A Minibinder Against a Bacterial tRNA-Binding Domain: Substitutions at the Interface

The surface that the binder covers combines greasy patches on strands with polar and positively charged loops. It belongs to a tRNA-binding domain-containing protein from Bacteria, and the binder is a minibinder of 88 residues. Structures and outcomes alike are computed here; nothing was measured, and whether any of these designs binds is unknown.

Target sequence: MRLERLPAGANLPVMENKMPVYAMKVTEKNAHEKTDQLFIYTFESSAHGARTIVANLSNTYEVGDVAGIAVEGTVLPGLVIKPRKVFGIHSDGMAMGKVDVPPDTDLTEHFNADRKPRPFKVTIEVTVEAPYAEDAEKIGAKAIGKGKGAVVSSVEA

Starting binder sequence: QHFLEGELKLRFKKNKDGTATFDIVGIDKKTGKELTLKEFFKANPELAKKVEEKVNFYKNKAKGTNIFKAEYIAFQVIEEIEELIEAQ

Backbone model:
Amino acid sequence: MRLERLPAGANLPVMENKMPVYAMKVTEKNAHEKTDQLFIYTFESSAHGARTIVANLSNTYEVGDVAGIAVEGTVLPGLVIKPRKVFGIHSDGMAMGKVDVPPDTDLTEHFNADRKPRPFKVTIEVTVEAPYAEDAEKIGAKAIGKGKGAVVSSVEA
Amino acid sequence: QHFLEGELKLRFKKNKDGTATFDIVGIDKKTGKELTLKEFFKANPELAKKVEEKVNFYKNKAKGTNIFKAEYIAFQVIEEIEELIEAQ
């Protein structure tokens, strides 16, 4: 007689208070099979489990090091963290350098992560061909609306 | 190429001023010799041009950035190159 088992209720809670950057410890370091310029790390912490992170030789770690780990969706100055495949290896976040704090320490403020949105005035430049300036303005505005042009500046308003 | 007879390789370098540079090169599987992107993709010159343009665009975007931002950008270009290869 075989006992029926109900599948475990995998009711994962929605993490409303996501921690964008926290400390994790290196538990494994492996060479990347496709390049001697990359290593594959396992980072672990008690509260957050394990993550696979790919990093280059200029951003290097050893087993036992603790580093700041920025996770998917974290907004840092000039970049937004997303999961990546790097030469076939999944990288689940980004290692932001060694830190001298215990694993699980919240590093969001330390890395100036996930600041609330603020207004900025963004100037975009496009070049268009038109017979007159007024026509060029209409064509240019339409092109900008389609994602064309180069950002010239952004200034907090 | 679809049946890559070699592999792409990232070259990443930290400069003395704390900024970083990178390049993407090919490696010939038979000889281990480093190849330019043009040489690596010589069987598909249109792809070679697209890949070279993409690498140059992101190298310029990374110019003057720190090692973390430069690494982020390098990984972005690697992902986009692999997408171009798959679209063949």
């Amino acid at each position: 007689m075989r006992l029926e088992r109900l599948p475990a209720g995998a009711n994962l809670p929605v993490m409303e208070n996501k921690m964008p950057v926290y400390a994790m410890k290196v538990t494994e370091k492996n060479a990347h099979e496709k390049t001697d310029q990359l290593f594959i790390y396992t980072f672990e912490s008690s509260a957050h489990g394990a993550r696979t992170i790919v990093a280059n030789l200029s951003n290097t770690y050893e087993v036992g090091d603790v580093a700041g780990i920025a996770v998917e969706g974290t907004v840092l100055p000039g970049l937004v963290i997303k999961p990546r495949k790097v030469f076939g290896i999944h990288s689940d976040g980004m290692a932001m350098g060694k830190v001298d704090v215990p694993p699980d320490t919240d590093l969001t403020e330390h890395f100036n992560a996930d600041r609330k949105p603020r207004p900025f005035k963004v100037t975009i430049e496009v070049t268009v061909e038109a017979p007159y300036a007024e026509d060029a303005e209409k064509i240019g505005a339409k092109a900008i609306g389609k994602g064309k042009g180069a950002v010239v500046s952004s200034v907090e308003a | 190429q679809h049946f890559l007879e070699g592999e792409l390789k990232l070259r990443f370098k930290k400069n003395k001023d704390g900024t970083a540079t990178f390049d993407i090169v090919g490696i010939d599987k038979k000889t281990g010799k480093e190849l330019t992107l043009k040489e690596f993709f010589k069987a598909n010159p249109e792809l070679a041009k697209k890949v070279e343009e993409k690498v140059n665009f992101y190298k310029n975007k990374a110019k003057g950035t720190n090692i973390f931002k430069a690494e982020y950008i390098a990984f972005q270009v690697i992902e986009e190159i692999e997408e171009l290869i798959e679209a063949q």

In the modelled complex, two parts of the binder meet the target: strand 1 and helix 3. On strand 1, binder E7 lies against target K34, L8 against F87, and F12 against N56 and S58, while K9 forms a salt bridge with D36 and touches Q37. On helix 3, F68 sits among target N59, M94, M96 and G97. E71 rests on A55 and hydrogen-bonds to N56 and N59. Y72 covers L79, V80, R84 and M94, and its side chain bonds to the backbone of V80. F75 fills a greasy patch of L38, V54, A55 and V86. Q76 and E79 face the positive K82 and R84, and I78 and E82 lie against F87. Each variant below changes the best design so far, which at first is the starting design.

The first variant combined F68A and E71D, both on helix 3. It is expected to be a much weaker binder. F68 had filled the space around target N59, M94, M96 and G97, and E71 had held N56 and N59. The model gave no reliable placement for the altered residues, so their new contacts cannot be read. Alanine leaves far less greasy surface than phenylalanine, which probably contributed. The starting design stayed the best.

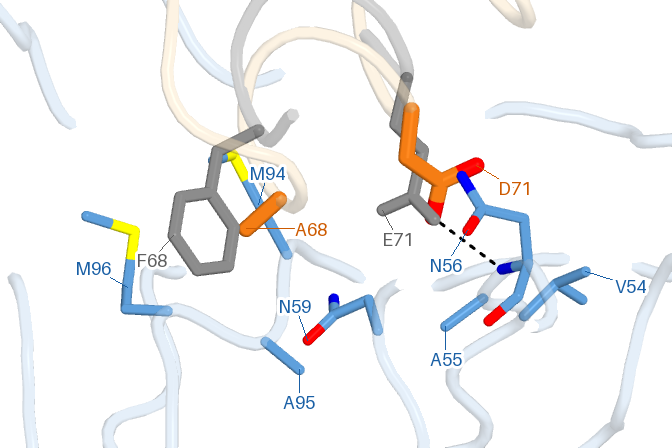
Close-up of F68A and E71D near target N56, N59, M94 and M96, with the old side chains gray, the new ones orange and the target's residues blue. Throughout, dashed lines are the polar contacts of just the one model drawn; the text counts only contacts that most of the models share.

Next came L10M on strand 1 with F68W on helix 3. This variant comes out far behind in the prediction. M10 reached target F87, which L10 had only grazed, but W68 kept just M96 of the four residues that F68 had touched. E7, L8 and K9 also lost their contacts with K34, F87 and D36. Tryptophan is larger than phenylalanine and may not fit the same space. The starting design was kept.

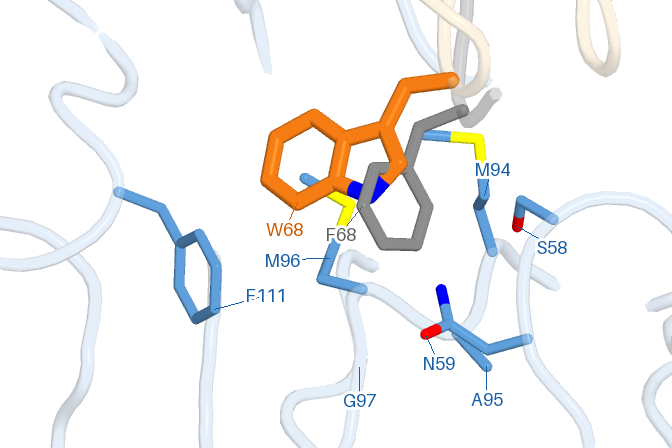
Close-up of F68W near target N59, M94, M96 and G97.

The third variant carried E71Q and E82Y, both on helix 3. It is predicted to bind much more weakly. Q71 still hydrogen-bonded to target N56 and to the backbones of V54 and N56, but its contacts with A55 and N59 were gone. Y82 lay on F87, as E82 had, while L8 lost its hold there. Glutamine is polar like glutamate but lacks its charge, which may matter here. Neither substitution was carried forward.

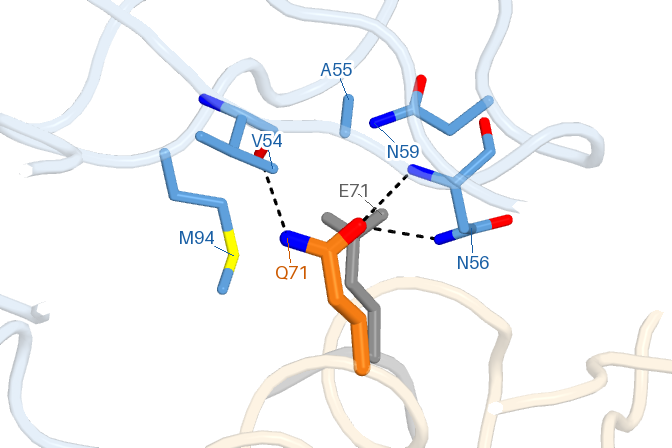
Close-up of E71Q near target V54, A55, N56 and N59.

L8Q and E71I were then made together, one on strand 1 and one on helix 3. The pair is predicted to be severely damaging. L8 had lain on target F87, and E71 had bonded to N56 and N59; neither replacement could be placed reliably. Isoleucine cannot form side-chain hydrogen bonds, a likely handicap beside two asparagines. The starting design remained the best.

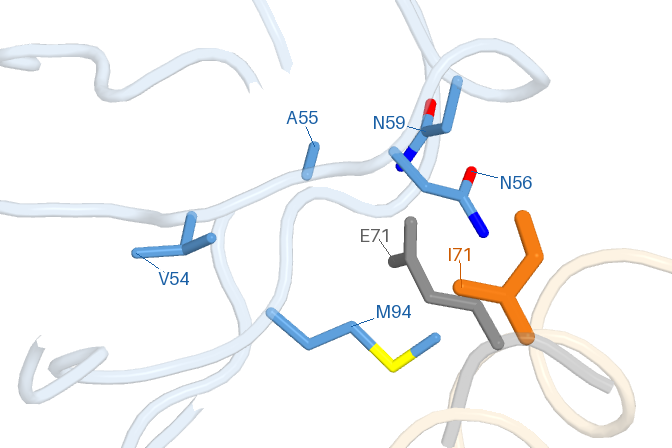
Close-up of E71I near target A55, N56 and N59.

R11F on strand 1 was paired with I78V on helix 3. Together they are predicted to be tolerated, with binding about the same as before. F11 settled on target Q37, which R11 had merely brushed, and V78 stayed on F87. Valine is only slightly smaller than isoleucine and just as greasy, which would suit that contact. With no clear gain, the pair was not carried forward.

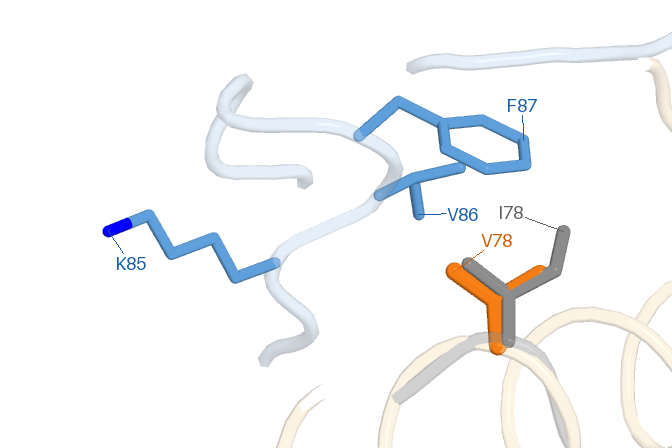
Close-up of I78V near target V86 and F87.

The sixth variant held K9Q and K13E, both on strand 1. It comes out ahead in the prediction. K9 had paired with target D36 and touched Q37; Q9 gave up both and instead hydrogen-bonded to T35 and packed against it. Residue 13 stayed at the edge, close only to S58. An uncharged polar side chain seems to suit threonine, though the two substitutions cannot be credited separately. Both were carried forward, making this the best design so far.

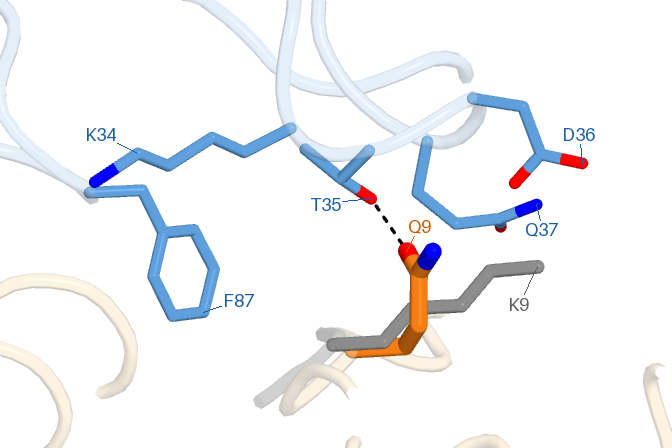
Close-up of K9Q near target T35, D36 and Q37.

To that design were added R11L and K14Q, again on strand 1. The variant is expected to be a weaker binder. L11 lay on target Q37, and Q14 stayed near S58 without a firm contact. Elsewhere F12 lost S58, F75 lost A55 and E82 lost F87. Those scattered losses, rather than anything at the two altered positions, are the likeliest sign of trouble. The changes were dropped.

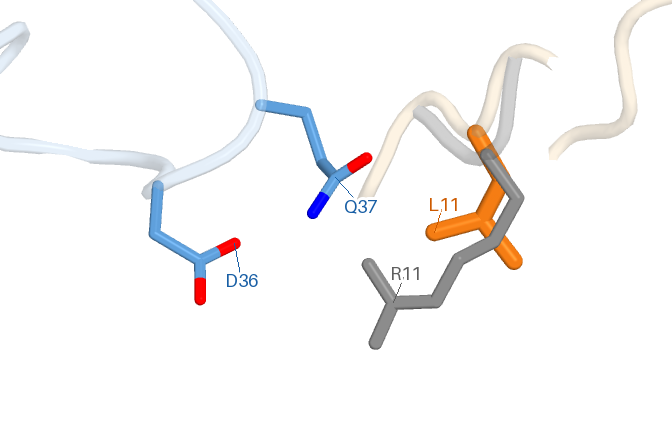
Close-up of R11L near target D36 and Q37.

L10T and E13L followed, also on strand 1. The pair is predicted to destabilize the complex. T10 touched target F87, but L13 found no lasting partner, whereas E13 had at least hovered near S58. F12, F75 and E82 lost the same contacts as in the previous variant, although Y72 gained a hydrogen bond to R84. Threonine offers less greasy surface than leucine, which may have loosened this region. The best design so far did not change.

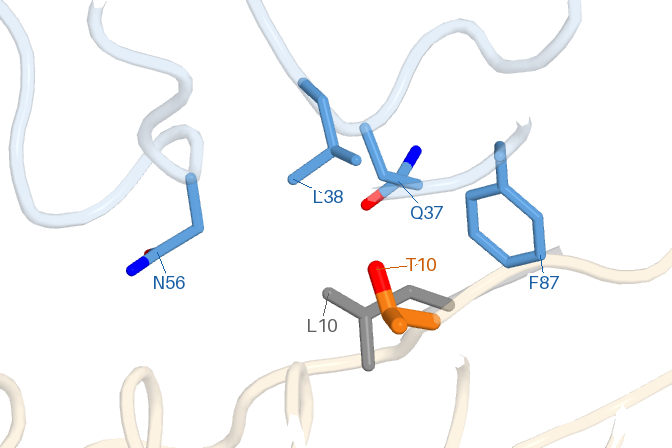
Close-up of L10T near target Q37, L38, N56 and F87.

Q9T and F12L, two more strand 1 substitutions, were tried next. This variant is predicted to bind more tightly. T9 kept the hydrogen bond to target T35 but not the packing on it. L12 stayed on N56, and its backbone now bonded to S58, a residue F12 had covered with its ring. Nearby, I67 reached S58 and N59, while F75 gave up A55. The smaller leucine may let the strand sit closer, but the two changes were not separated. Both were carried forward alongside E13.

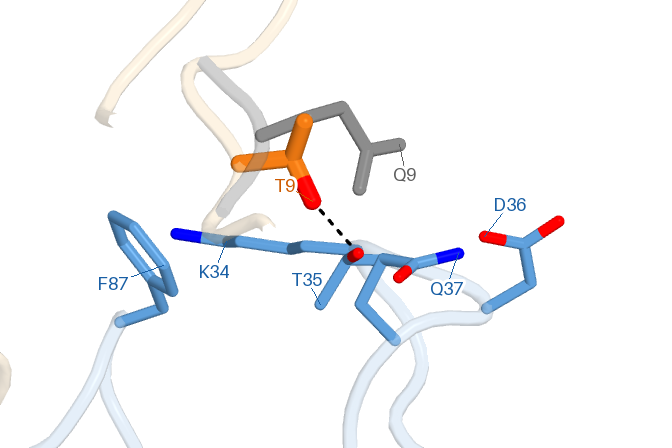
Close-up of Q9T near target T35, D36 and Q37.

The tenth variant joined K14T on strand 1 to F68I on helix 3. It is expected to be a far weaker binder. I68 still touched target N59, M94 and M96 but lost G97, and T14 lost even the loose proximity to S58. Y72 gained contacts with I81 and R84, without rescuing the prediction. Isoleucine is greasy but has no aromatic ring, a plausible shortfall at this spot. Neither change was kept.

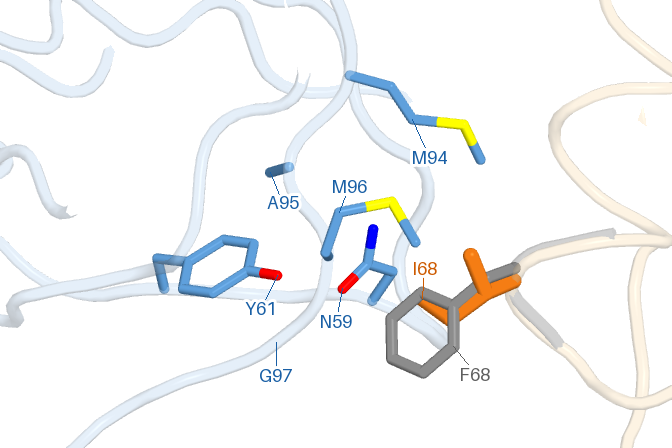
Close-up of F68I near target N59, M94, M96 and G97.

L12G on strand 1 was combined with E82Y on helix 3. The outcome is predicted to be strongly damaging. L12 had lain on target N56 and bonded to S58; G12 only came near Q37. Y82 did lie on F87, but L8 lost that residue and I67 lost N59. Glycine has no side chain with which to cover N56, a likely part of the cost. The best design so far stood.

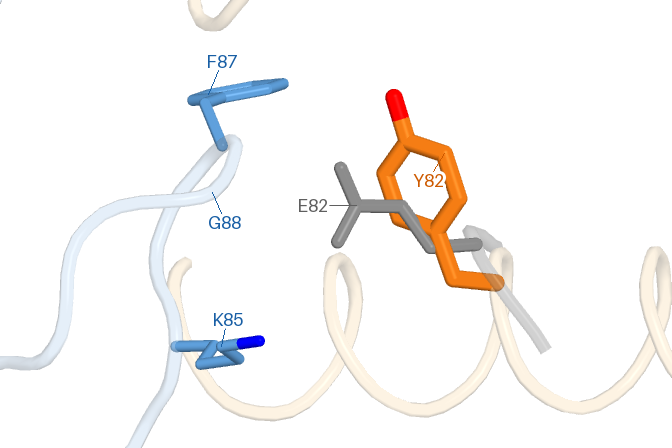
Close-up of E82Y near target K85, F87 and G88.

L10N on strand 1 then met E82F on helix 3. The variant falls far behind in the prediction. F82 spread over target Q37, L38 and F87, more than E82 had touched, but the whole binder shifted. E7, L8 and T9 lost K34, F87 and T35. A large greasy ring at position 82 may compete for the surface that the strand uses. Both substitutions were set aside.

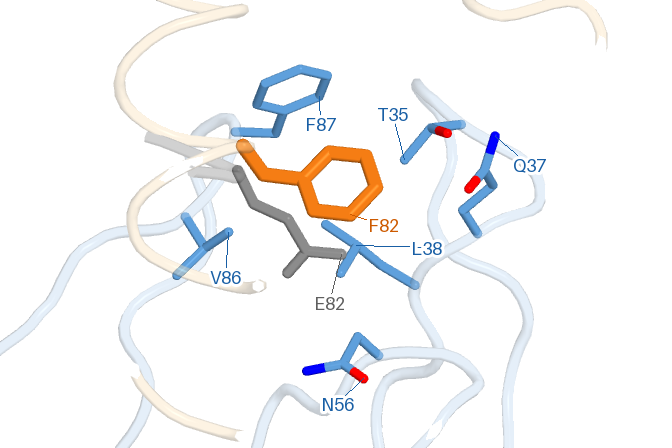
Close-up of E82F near target Q37, L38 and F87, with the old binder laid onto the new pose.

E71N and Y72M altered neighboring residues on helix 3. The pair is predicted to destabilize the complex greatly. E71 had bonded to target N56 and N59, and Y72 had spanned L79, V80, R84 and M94; no trustworthy placement emerged for either replacement. Methionine has neither the ring nor the hydroxyl of tyrosine, so it probably cannot replace both its packing and its side-chain hydrogen bond. The best design so far was retained.

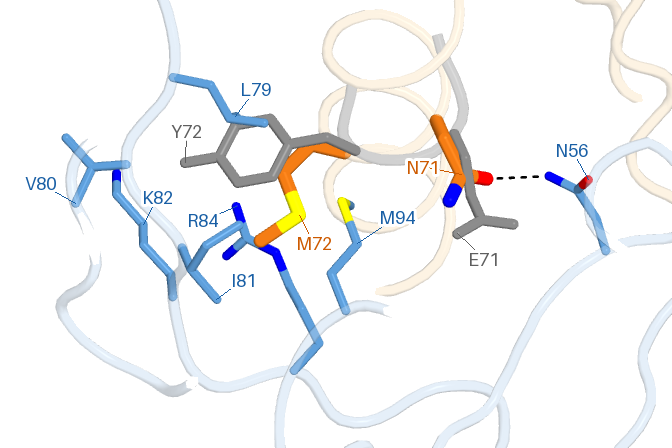
Close-up of E71N and Y72M near target N56, L79, V80, R84 and M94.

F68Y and E79D came next, both on helix 3. This variant is predicted to bind more weakly, by a plain margin rather than a large one. Y68 kept target N59, M96 and G97 but lost M94. D79 lost the salt bridge that E79 had made with R84 and only came near K85. Aspartate carries the same charge on a shorter side chain, which may explain the lost bridge. Neither substitution was adopted.

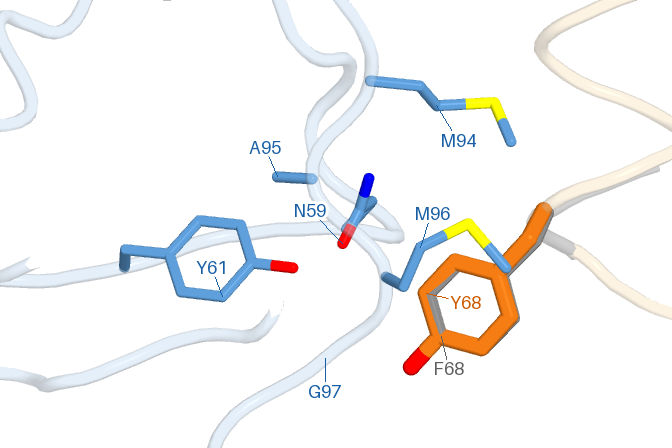
Close-up of F68Y near target N59, M94, M96 and G97.

The last variant had L8K on strand 1 and E71Q on helix 3. It is expected to be a much weaker binder. K8 still lay on target F87, and Q71 still hydrogen-bonded to N56, but N59 and A55 were lost, as with the earlier E71Q. The contacts only partly explain so large a drop; the loss of negative charge at 71 and a new positive charge at 8 may both weigh in. The substitutions were not carried forward.

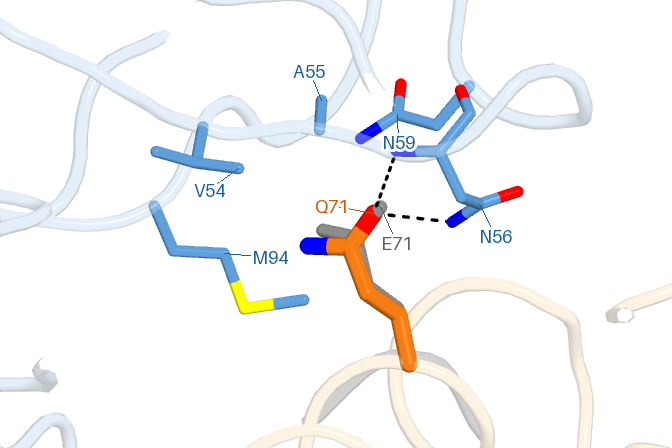
Close-up of E71Q near target A55, N56 and N59.

The overall best is therefore the variant with Q9T and F12L, which differs from the starting design by K9T, F12L and K13E and is predicted to be a much stronger binder than it.

Final binder sequence: QHFLEGELTLRLEKNKDGTATFDIVGIDKKTGKELTLKEFFKANPELAKKVEEKVNFYKNKAKGTNIFKAEYIAFQVIEEIEELIEAQ

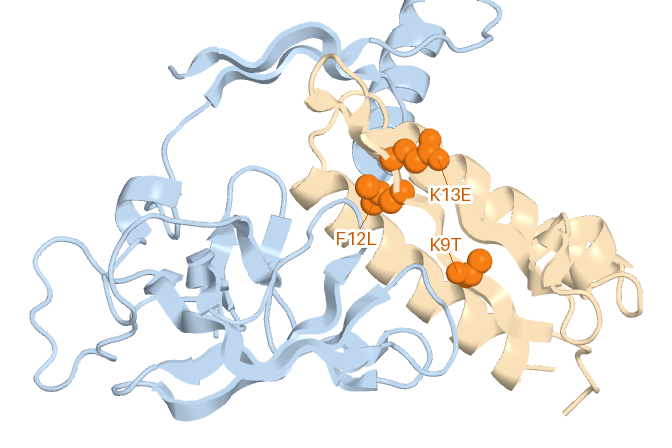
The whole final complex, with the target pale blue, the binder pale orange and the side chains that differ from the start shown as orange spheres.

What does this target want from a binder? The predictions favor a helix that carries most of the interface. Position 68 wants phenylalanine, facing target N59, M94, M96 and G97: alanine, tryptophan, isoleucine and tyrosine all came out behind, though each had a partner substitution. Position 71 wants glutamate beside N56 and N59; aspartate, glutamine, asparagine and isoleucine all fell far behind, again never alone. Tyrosine at 72 and glutamate at 79 look worth keeping near R84, on the evidence of one paired variant each. At 78, a greasy side chain suits F87, and valine seems tolerated. At 82, glutamate is the safer choice, since tyrosine and phenylalanine appeared only in much weaker predictions.

On the strand, leucine is favored at 8 against F87, and also at 10, where methionine, threonine and asparagine all appeared in weaker variants. Position 9 accepts a small polar residue that can bond to T35, and the salt bridge to D36 seems dispensable. Position 12 favors leucine over phenylalanine, with glycine best avoided. Glutamate at 13 came in with a favorable pair, and leucine there with an unfavorable one. Because every variant changed two residues, these remain preferences of the model, and single substitutions would be needed to separate the effects.